Substitutions in an antibody against a Flavobacteriaceae sorting domain protein

The starting design is an antibody Fv, made of heavy (HC) and light (LC) variable domains, that sits across strands and an adjoining loop of its target. That target is a secretion system C-terminal sorting domain-containing protein from Flavobacteriaceae.

Target sequence: MKKIYILFLMTFCLLVSAQEKVVNLPMQNSNIPQIADFKLYPNPVADRTVYITTKENKAKDIVVYNIFGEVVLKQRLIAKQLNISKLIPGMYLMQVTENKKTVTRKLVVK

Starting design: VH: QVQLVQSGAEVKKPGASVKVSCKASGYNFKYIAMHWVRQAPGQGLEWMGETFLALERLTYNEKFKGKATMTRDTSTSTAYMELSSLRSEDTAVYYCTIRLPGRPRLAYWGQGTLVTVSS VL: DIVMTQTPLSLSVTPGQPASISCRSSQSLLHSDGNTYLEWYLQKPGQSPKLLIYKVSNRGSGVPDRFSGSGSGTGFTLKISRVEAEDVGVYYCFQRKDYPATFGGGTKLEIK

All structures and binding changes here come from computation, not from laboratory measurement. Numbering is sequential along each chain shown. Binder residues carry HC or LC, and unprefixed residues belong to the target.

At the start, HC Tyr31, HC Phe52, HC Ala54 and HC Leu55 gather around the target's Leu93. HC Glu56 forms a salt bridge with Lys106, and HC Pro101 rests on Tyr65. LC His31, LC Tyr37 and LC Arg96 surround Phe68, LC Asp33 and LC Tyr37 hydrogen-bond to Asn66, and LC Lys55 pairs with Glu70. Each mutant is made from, and compared with, the best design so far, called the parent.

1. Q: Do HC Arg57Leu and LC Asp98Asn reduce affinity for the target? A: No, predicted affinity increases. HC Arg57 lay against Met91; in a shifted pose, the leucine reaches both Met91 and Ile67. A nonpolar side chain plausibly suits this hydrophobic pair better than a charged one. LC position 98 makes no stable contact before or after, though its contribution cannot be separated. Both substitutions are kept.

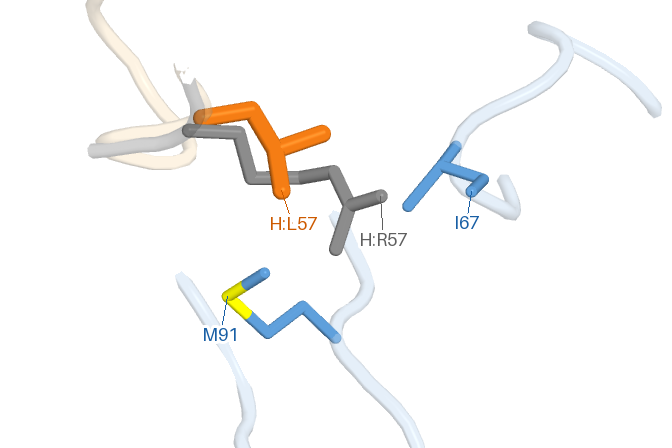
HC Arg57Leu beside Ile67 and Met91, with the old side chain gray, the new one orange and target residues blue. Each close-up shows one of several predicted models, with close polar atoms joined by dashes; a bond that most other predictions lack is treated as absent in the text.

2. Q: Does HC Arg103Tyr impair binding? A: No, it improves modelled binding. The arginine had no settled partner, whereas the tyrosine lies against Leu25 and Pro26, nonpolar surfaces that suit an aromatic ring. As the pose shifts, HC Tyr31 and HC Pro101 reach Met27, and the HC Gly26 backbone hydrogen-bonds to Gln28. Engaging this loop probably explains the gain, and the substitution is kept.

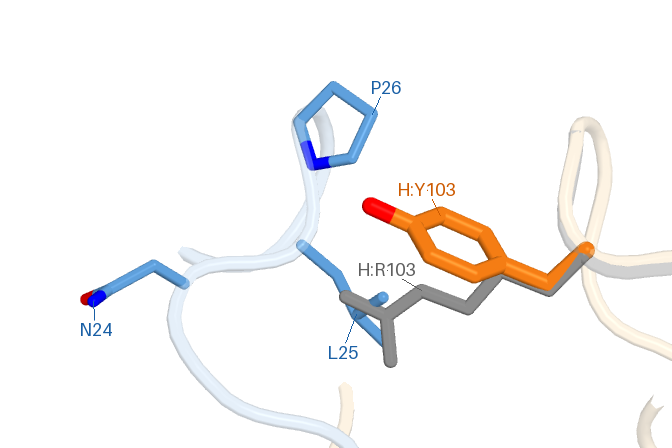
HC Arg103Tyr with the target's Asn24, Leu25 and Pro26.

3. Q: Does the LC Lys97Arg mutant bind more tightly or more loosely than the parent? A: Neither; it is predicted to bind about as well. Both side chains are positive and only graze Phe68. Hydrogen bonds from HC Gly26 to Gln28 and from LC Ser61 to Glu20 disappear, which suggests that they matter little. The parent stays.

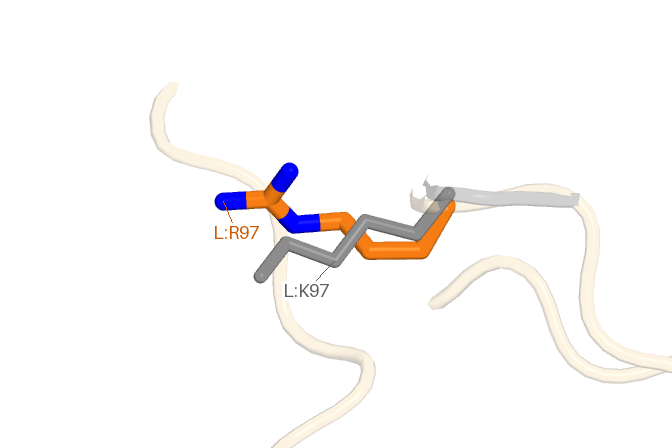
LC Lys97Arg, with no target residue near enough to be drawn.

4. Q: Does HC Phe52Pro reduce affinity? A: Yes, predicted affinity falls sharply. The phenylalanine pressed against Leu93, and the mutant cannot be placed reliably on the target. Proline removes the aromatic ring and restricts the backbone, so it may both uncover Leu93 and distort the second HC binding loop. It is discarded.

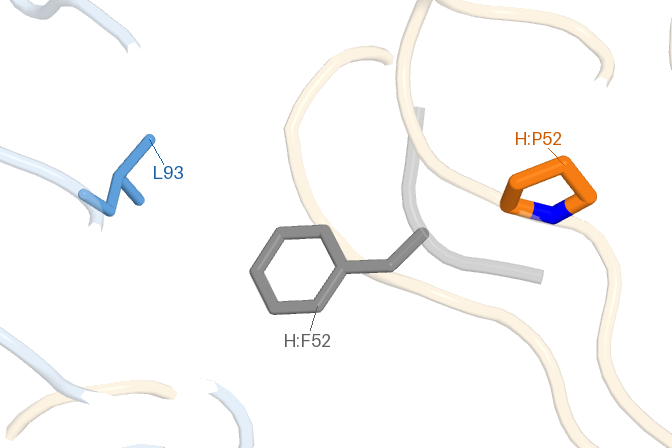
HC Phe52Pro overlaid on the parent's pose beside Leu93.

5. Q: Do HC Leu55Ser and HC Gly102Tyr impair binding? A: Yes, computed binding is severely impaired, and no dependable pose emerges. In the parent, HC Leu55 nestles among Ile67, Tyr92, Leu93 and Lys106, while HC Gly102 shares a backbone hydrogen bond with Gly69. Serine gives up hydrophobic bulk, and tyrosine may crowd the close approach of the backbones. Either could be responsible, and neither is kept.

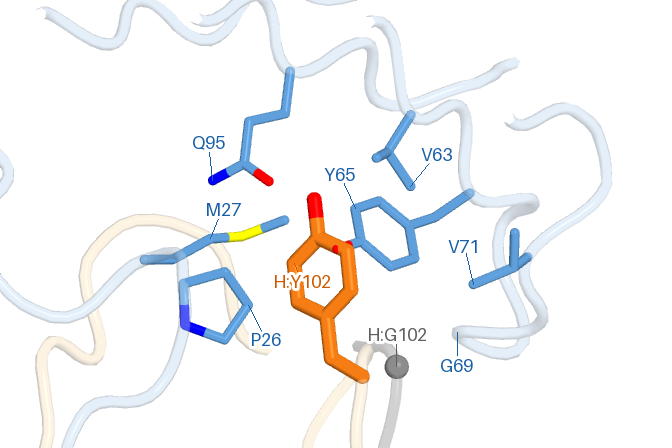
HC Gly102Tyr overlaid on the parent's pose near Met27, Tyr65, Gly69 and Val71.

6. Q: With HC Ala54Asn and HC Tyr103Phe, is binding tighter or looser than the parent's? A: Far looser, by prediction. HC Ala54 only brushed Leu93 and Lys106, and HC Tyr103 lay on Leu25 and Pro26. The mutant's placement is too uncertain to show new contacts. Since phenylalanine preserves the ring, a larger, polar asparagine beside Leu93 is a reasonable suspect, but the missing hydroxyl may also matter. Both are dropped.

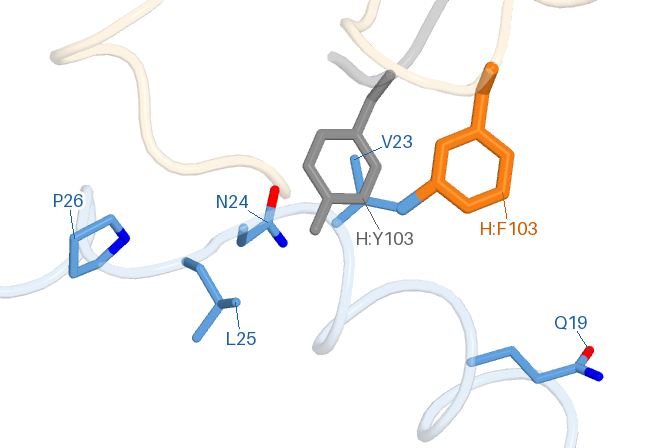
HC Tyr103Phe near Val23, Asn24, Leu25 and Pro26.

7. Q: Do HC Ala33Ile and HC Leu106Phe reduce affinity? A: No, computed affinity rises. HC Ala33 had no lasting contact, but isoleucine lightly touches Ile67, Phe68 and Gly69. HC position 106 trades charged Glu20 for Val22, a more natural partner for a hydrophobic side chain. HC Phe52 also gains Ile67, while the bond from HC Gly26 to Gln28 is lost. Better nonpolar packing is a likely cause, although neither substitution is tested alone. Both carry forward.

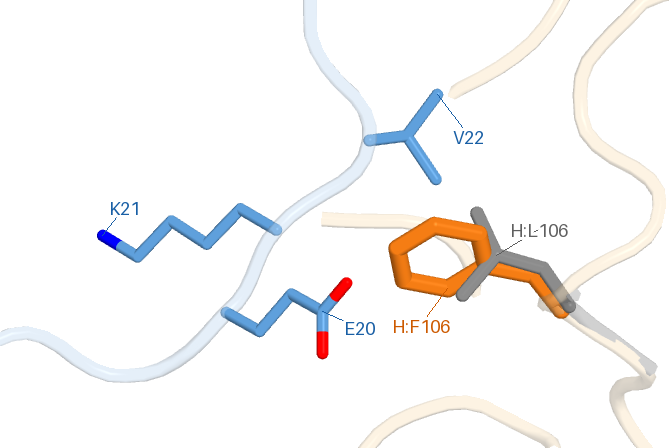
HC Leu106Phe with Glu20, Lys21 and Val22.

8. Q: Do HC Asn28Asp and HC Phe106Leu impair binding? A: No, predicted binding is left about intact. HC Asn28 hydrogen-bonded to the Gln28 backbone and lay along Gln28 and Asn29; aspartate merely skims Met27 and Gln28. The restored leucine leaves Val22 and grazes Glu20 and Leu25, and HC Pro101 loses Met27. These thinner contacts do not explain the steady result, but neither replaced residue appears essential. The parent is retained.

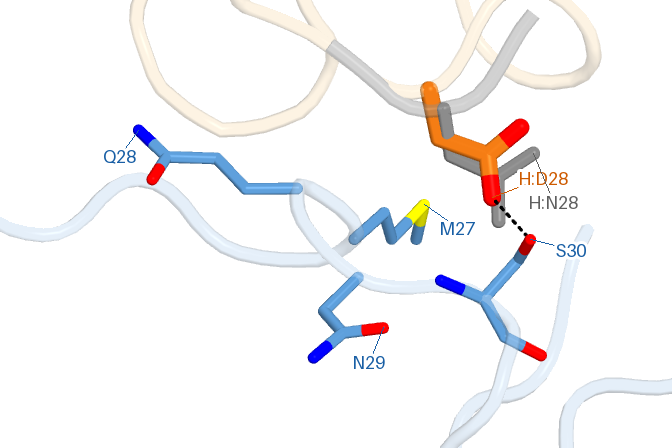
HC Asn28Asp beside Met27, Gln28, Asn29 and Ser30.

9. Q: Does the mutant with HC Pro101Ser and HC Phe106Met bind more tightly or more loosely? A: Much more loosely, as modelled. The proline touched Met27, Tyr65 and Gly69, whereas serine keeps only Tyr65. Methionine meets Glu20 instead of Val22, the pose moves, and HC Tyr31 loses Met27. Because mutant 8 tolerates losing HC Phe106, removal of the compact, rigid proline is the likelier cause. Neither substitution is kept.

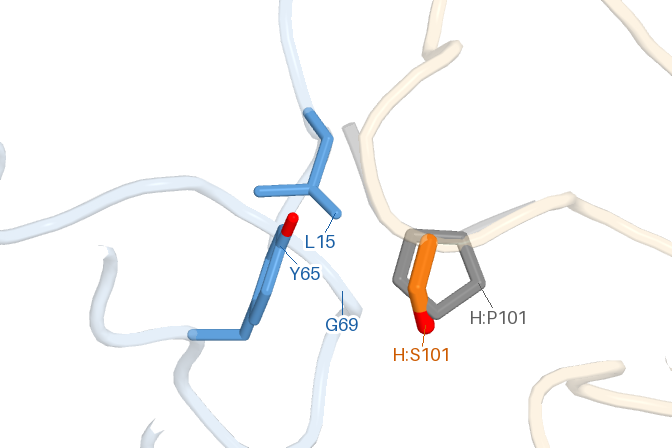
HC Pro101Ser with Leu15, Tyr65 and Gly69, the parent overlaid on the mutant's pose.

10. Q: Do HC Asn28Ile and HC Gly102Leu reduce affinity? A: Yes, expected affinity drops steeply, with no trustworthy pose. Isoleucine cannot make the asparagine's side-chain hydrogen bond to Gln28, though mutant 8 manages without it. Leucine may obstruct the backbone bond from HC Gly102 to Gly69. That reading also fits mutant 5, but both mutants carry a second substitution. The parent stays.

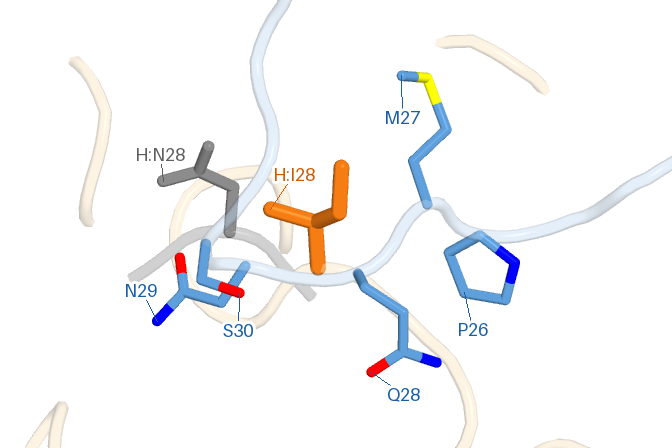
HC Asn28Ile beside the target loop from Pro26 to Ser30.

11. Q: Do HC Tyr31Phe and HC Phe52Leu impair binding? A: Yes, modelled binding is impaired. Without its hydroxyl, HC position 31 loses the hydrogen bond to Thr104; the ring keeps Leu93 but exchanges Met27 and Thr104 for Tyr65. HC Leu52 holds Ile67 but not Leu93. HC Leu55 and HC Leu57 both lose Ile67, and the salt bridge from HC Glu56 to Lys106 breaks. Together, these conservative substitutions seem to unsettle the whole patch, and they are dropped.

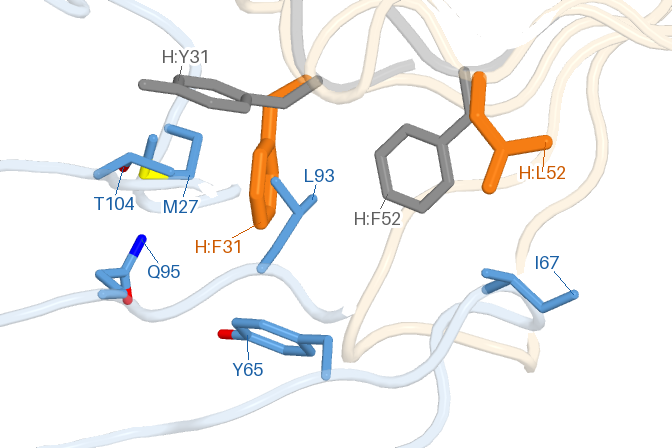
HC Tyr31Phe and HC Phe52Leu near Met27, Tyr65, Ile67, Leu93 and Thr104, the parent overlaid on the mutant's pose.

12. Q: Do HC Leu57Phe and LC Tyr37Met make binding tighter or looser? A: Far looser, according to the prediction. Phenylalanine keeps Met91 but loses Ile67. Methionine keeps Phe68 but lacks the tyrosine's hydrogen bond to Asn66 and its contact with Glu70. The pose shifts, parting HC Tyr31 from Leu93 and HC Pro101 from Met27. An oversized ring, a lost polar anchor or both could be responsible. Neither is kept.

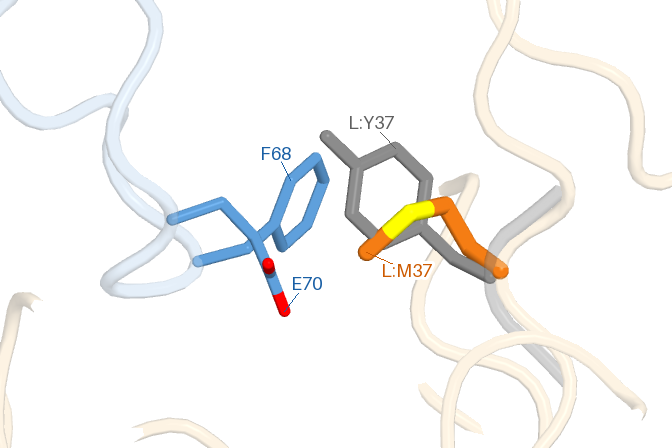
LC Tyr37Met with Phe68 and Glu70, the parent overlaid on the mutant's pose.

13. Q: Do HC Leu57Ile and LC Lys55Met reduce affinity? A: No, predicted affinity seems steady. Isoleucine covers Ile67 and Met91 as leucine did. Methionine still lies against Glu70 but cannot form the lysine's salt bridge. That charge pair may contribute little, as often happens when the cost of shedding water offsets the attraction. The parent is unchanged.

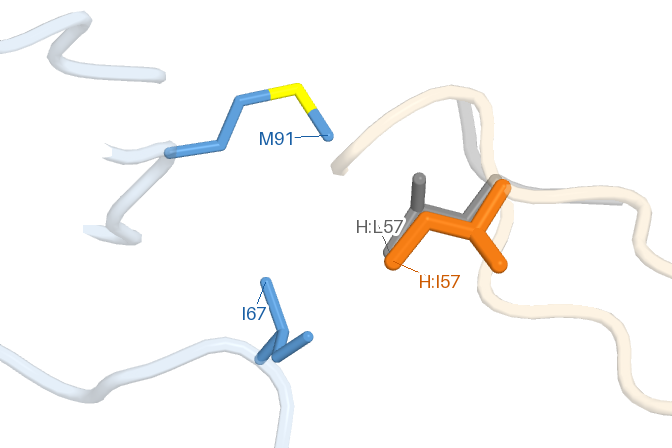
HC Leu57Ile beside Ile67 and Met91.

14. Q: Do HC Pro101Tyr and LC His31Arg impair binding? A: Yes, computed binding suffers greatly. Arginine contacts Phe68 as histidine did, while tyrosine keeps Tyr65 and Gly69 and swaps Met27 for Leu93. Elsewhere, HC Ile33 settles onto Phe68, HC Leu55 reaches Met91, and LC Asn35 hydrogen-bonds to Glu70. However, HC Leu55 and HC Leu57 leave Ile67, and HC Glu56 loses its salt bridge to Lys106. The bulky tyrosine may displace these neighbours, though the arginine could share the blame. Both are discarded.

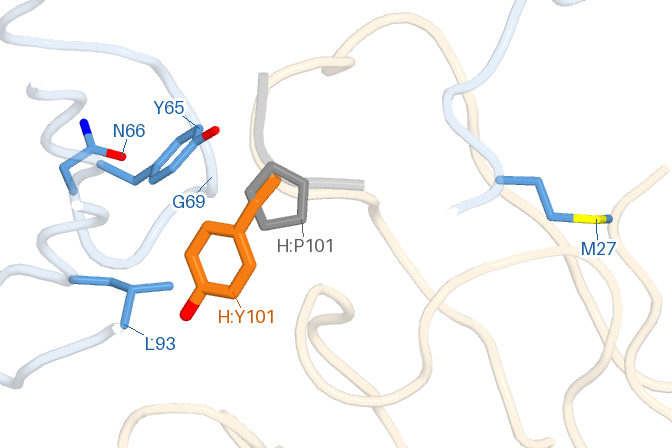
HC Pro101Tyr among Met27, Tyr65, Asn66, Gly69 and Leu93.

15. Q: Does the HC Pro101Asp mutant bind more tightly or more loosely than the parent? A: It is predicted to bind far more loosely. Proline fitted against Met27, Tyr65 and Gly69, while aspartate yields no reliable pose. It probably brings charge into a largely nonpolar site and relaxes the loop. This single substitution supports the inference from serine and tyrosine that proline's shape matters here. The parent stays.

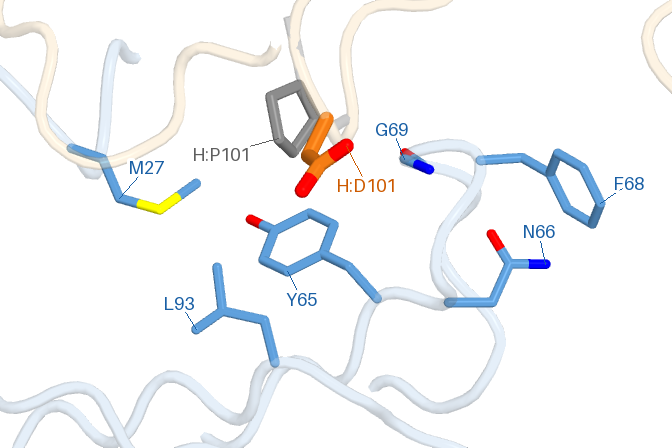
HC Pro101Asp overlaid on the parent's pose near Met27, Tyr65, Gly69 and Leu93.

The best design is mutant 7, predicted to bind far better than the start. It carries HC Ala33Ile, HC Arg57Leu, HC Arg103Tyr, HC Leu106Phe and LC Asp98Asn.

Final design: VH: QVQLVQSGAEVKKPGASVKVSCKASGYNFKYIIMHWVRQAPGQGLEWMGETFLALELLTYNEKFKGKATMTRDTSTSTAYMELSSLRSEDTAVYYCTIRLPGYPRFAYWGQGTLVTVSS VL: DIVMTQTPLSLSVTPGQPASISCRSSQSLLHSDGNTYLEWYLQKPGQSPKLLIYKVSNRGSGVPDRFSGSGSGTGFTLKISRVEAEDVGVYYCFQRKNYPATFGGGTKLEIK

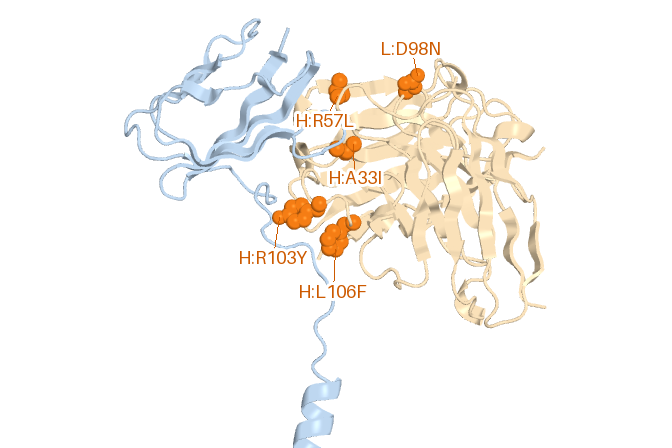
The final complex, with the target pale blue, the binder pale orange and side chains that differ from the start as orange spheres.

The predictions favor hydrophobic cover over Ile67, Met91 and Leu93, supplied by HC Tyr31, HC Phe52, HC Leu55 and leucine or isoleucine at HC position 57. They also favor HC Pro101 against Tyr65, HC Gly102 beside Gly69, HC Tyr103 on Leu25 and Pro26, and LC Tyr37 bonded to Asn66 beside Phe68. The evidence is cleanest for HC positions 52, 101 and 103, each changed alone. HC Ile33 and HC Phe106 help as a pair, although the latter appears replaceable, as do HC Asn28 and LC Lys55.

The predictions disfavor replacing HC Pro101 or putting proline at HC position 52. Less certainly, because the substitutions come in pairs, they argue against bulk at HC position 102, polar side chains at HC positions 54 and 55, a ring at HC position 57, and removing the tyrosine hydroxyls that reach Thr104 and Asn66.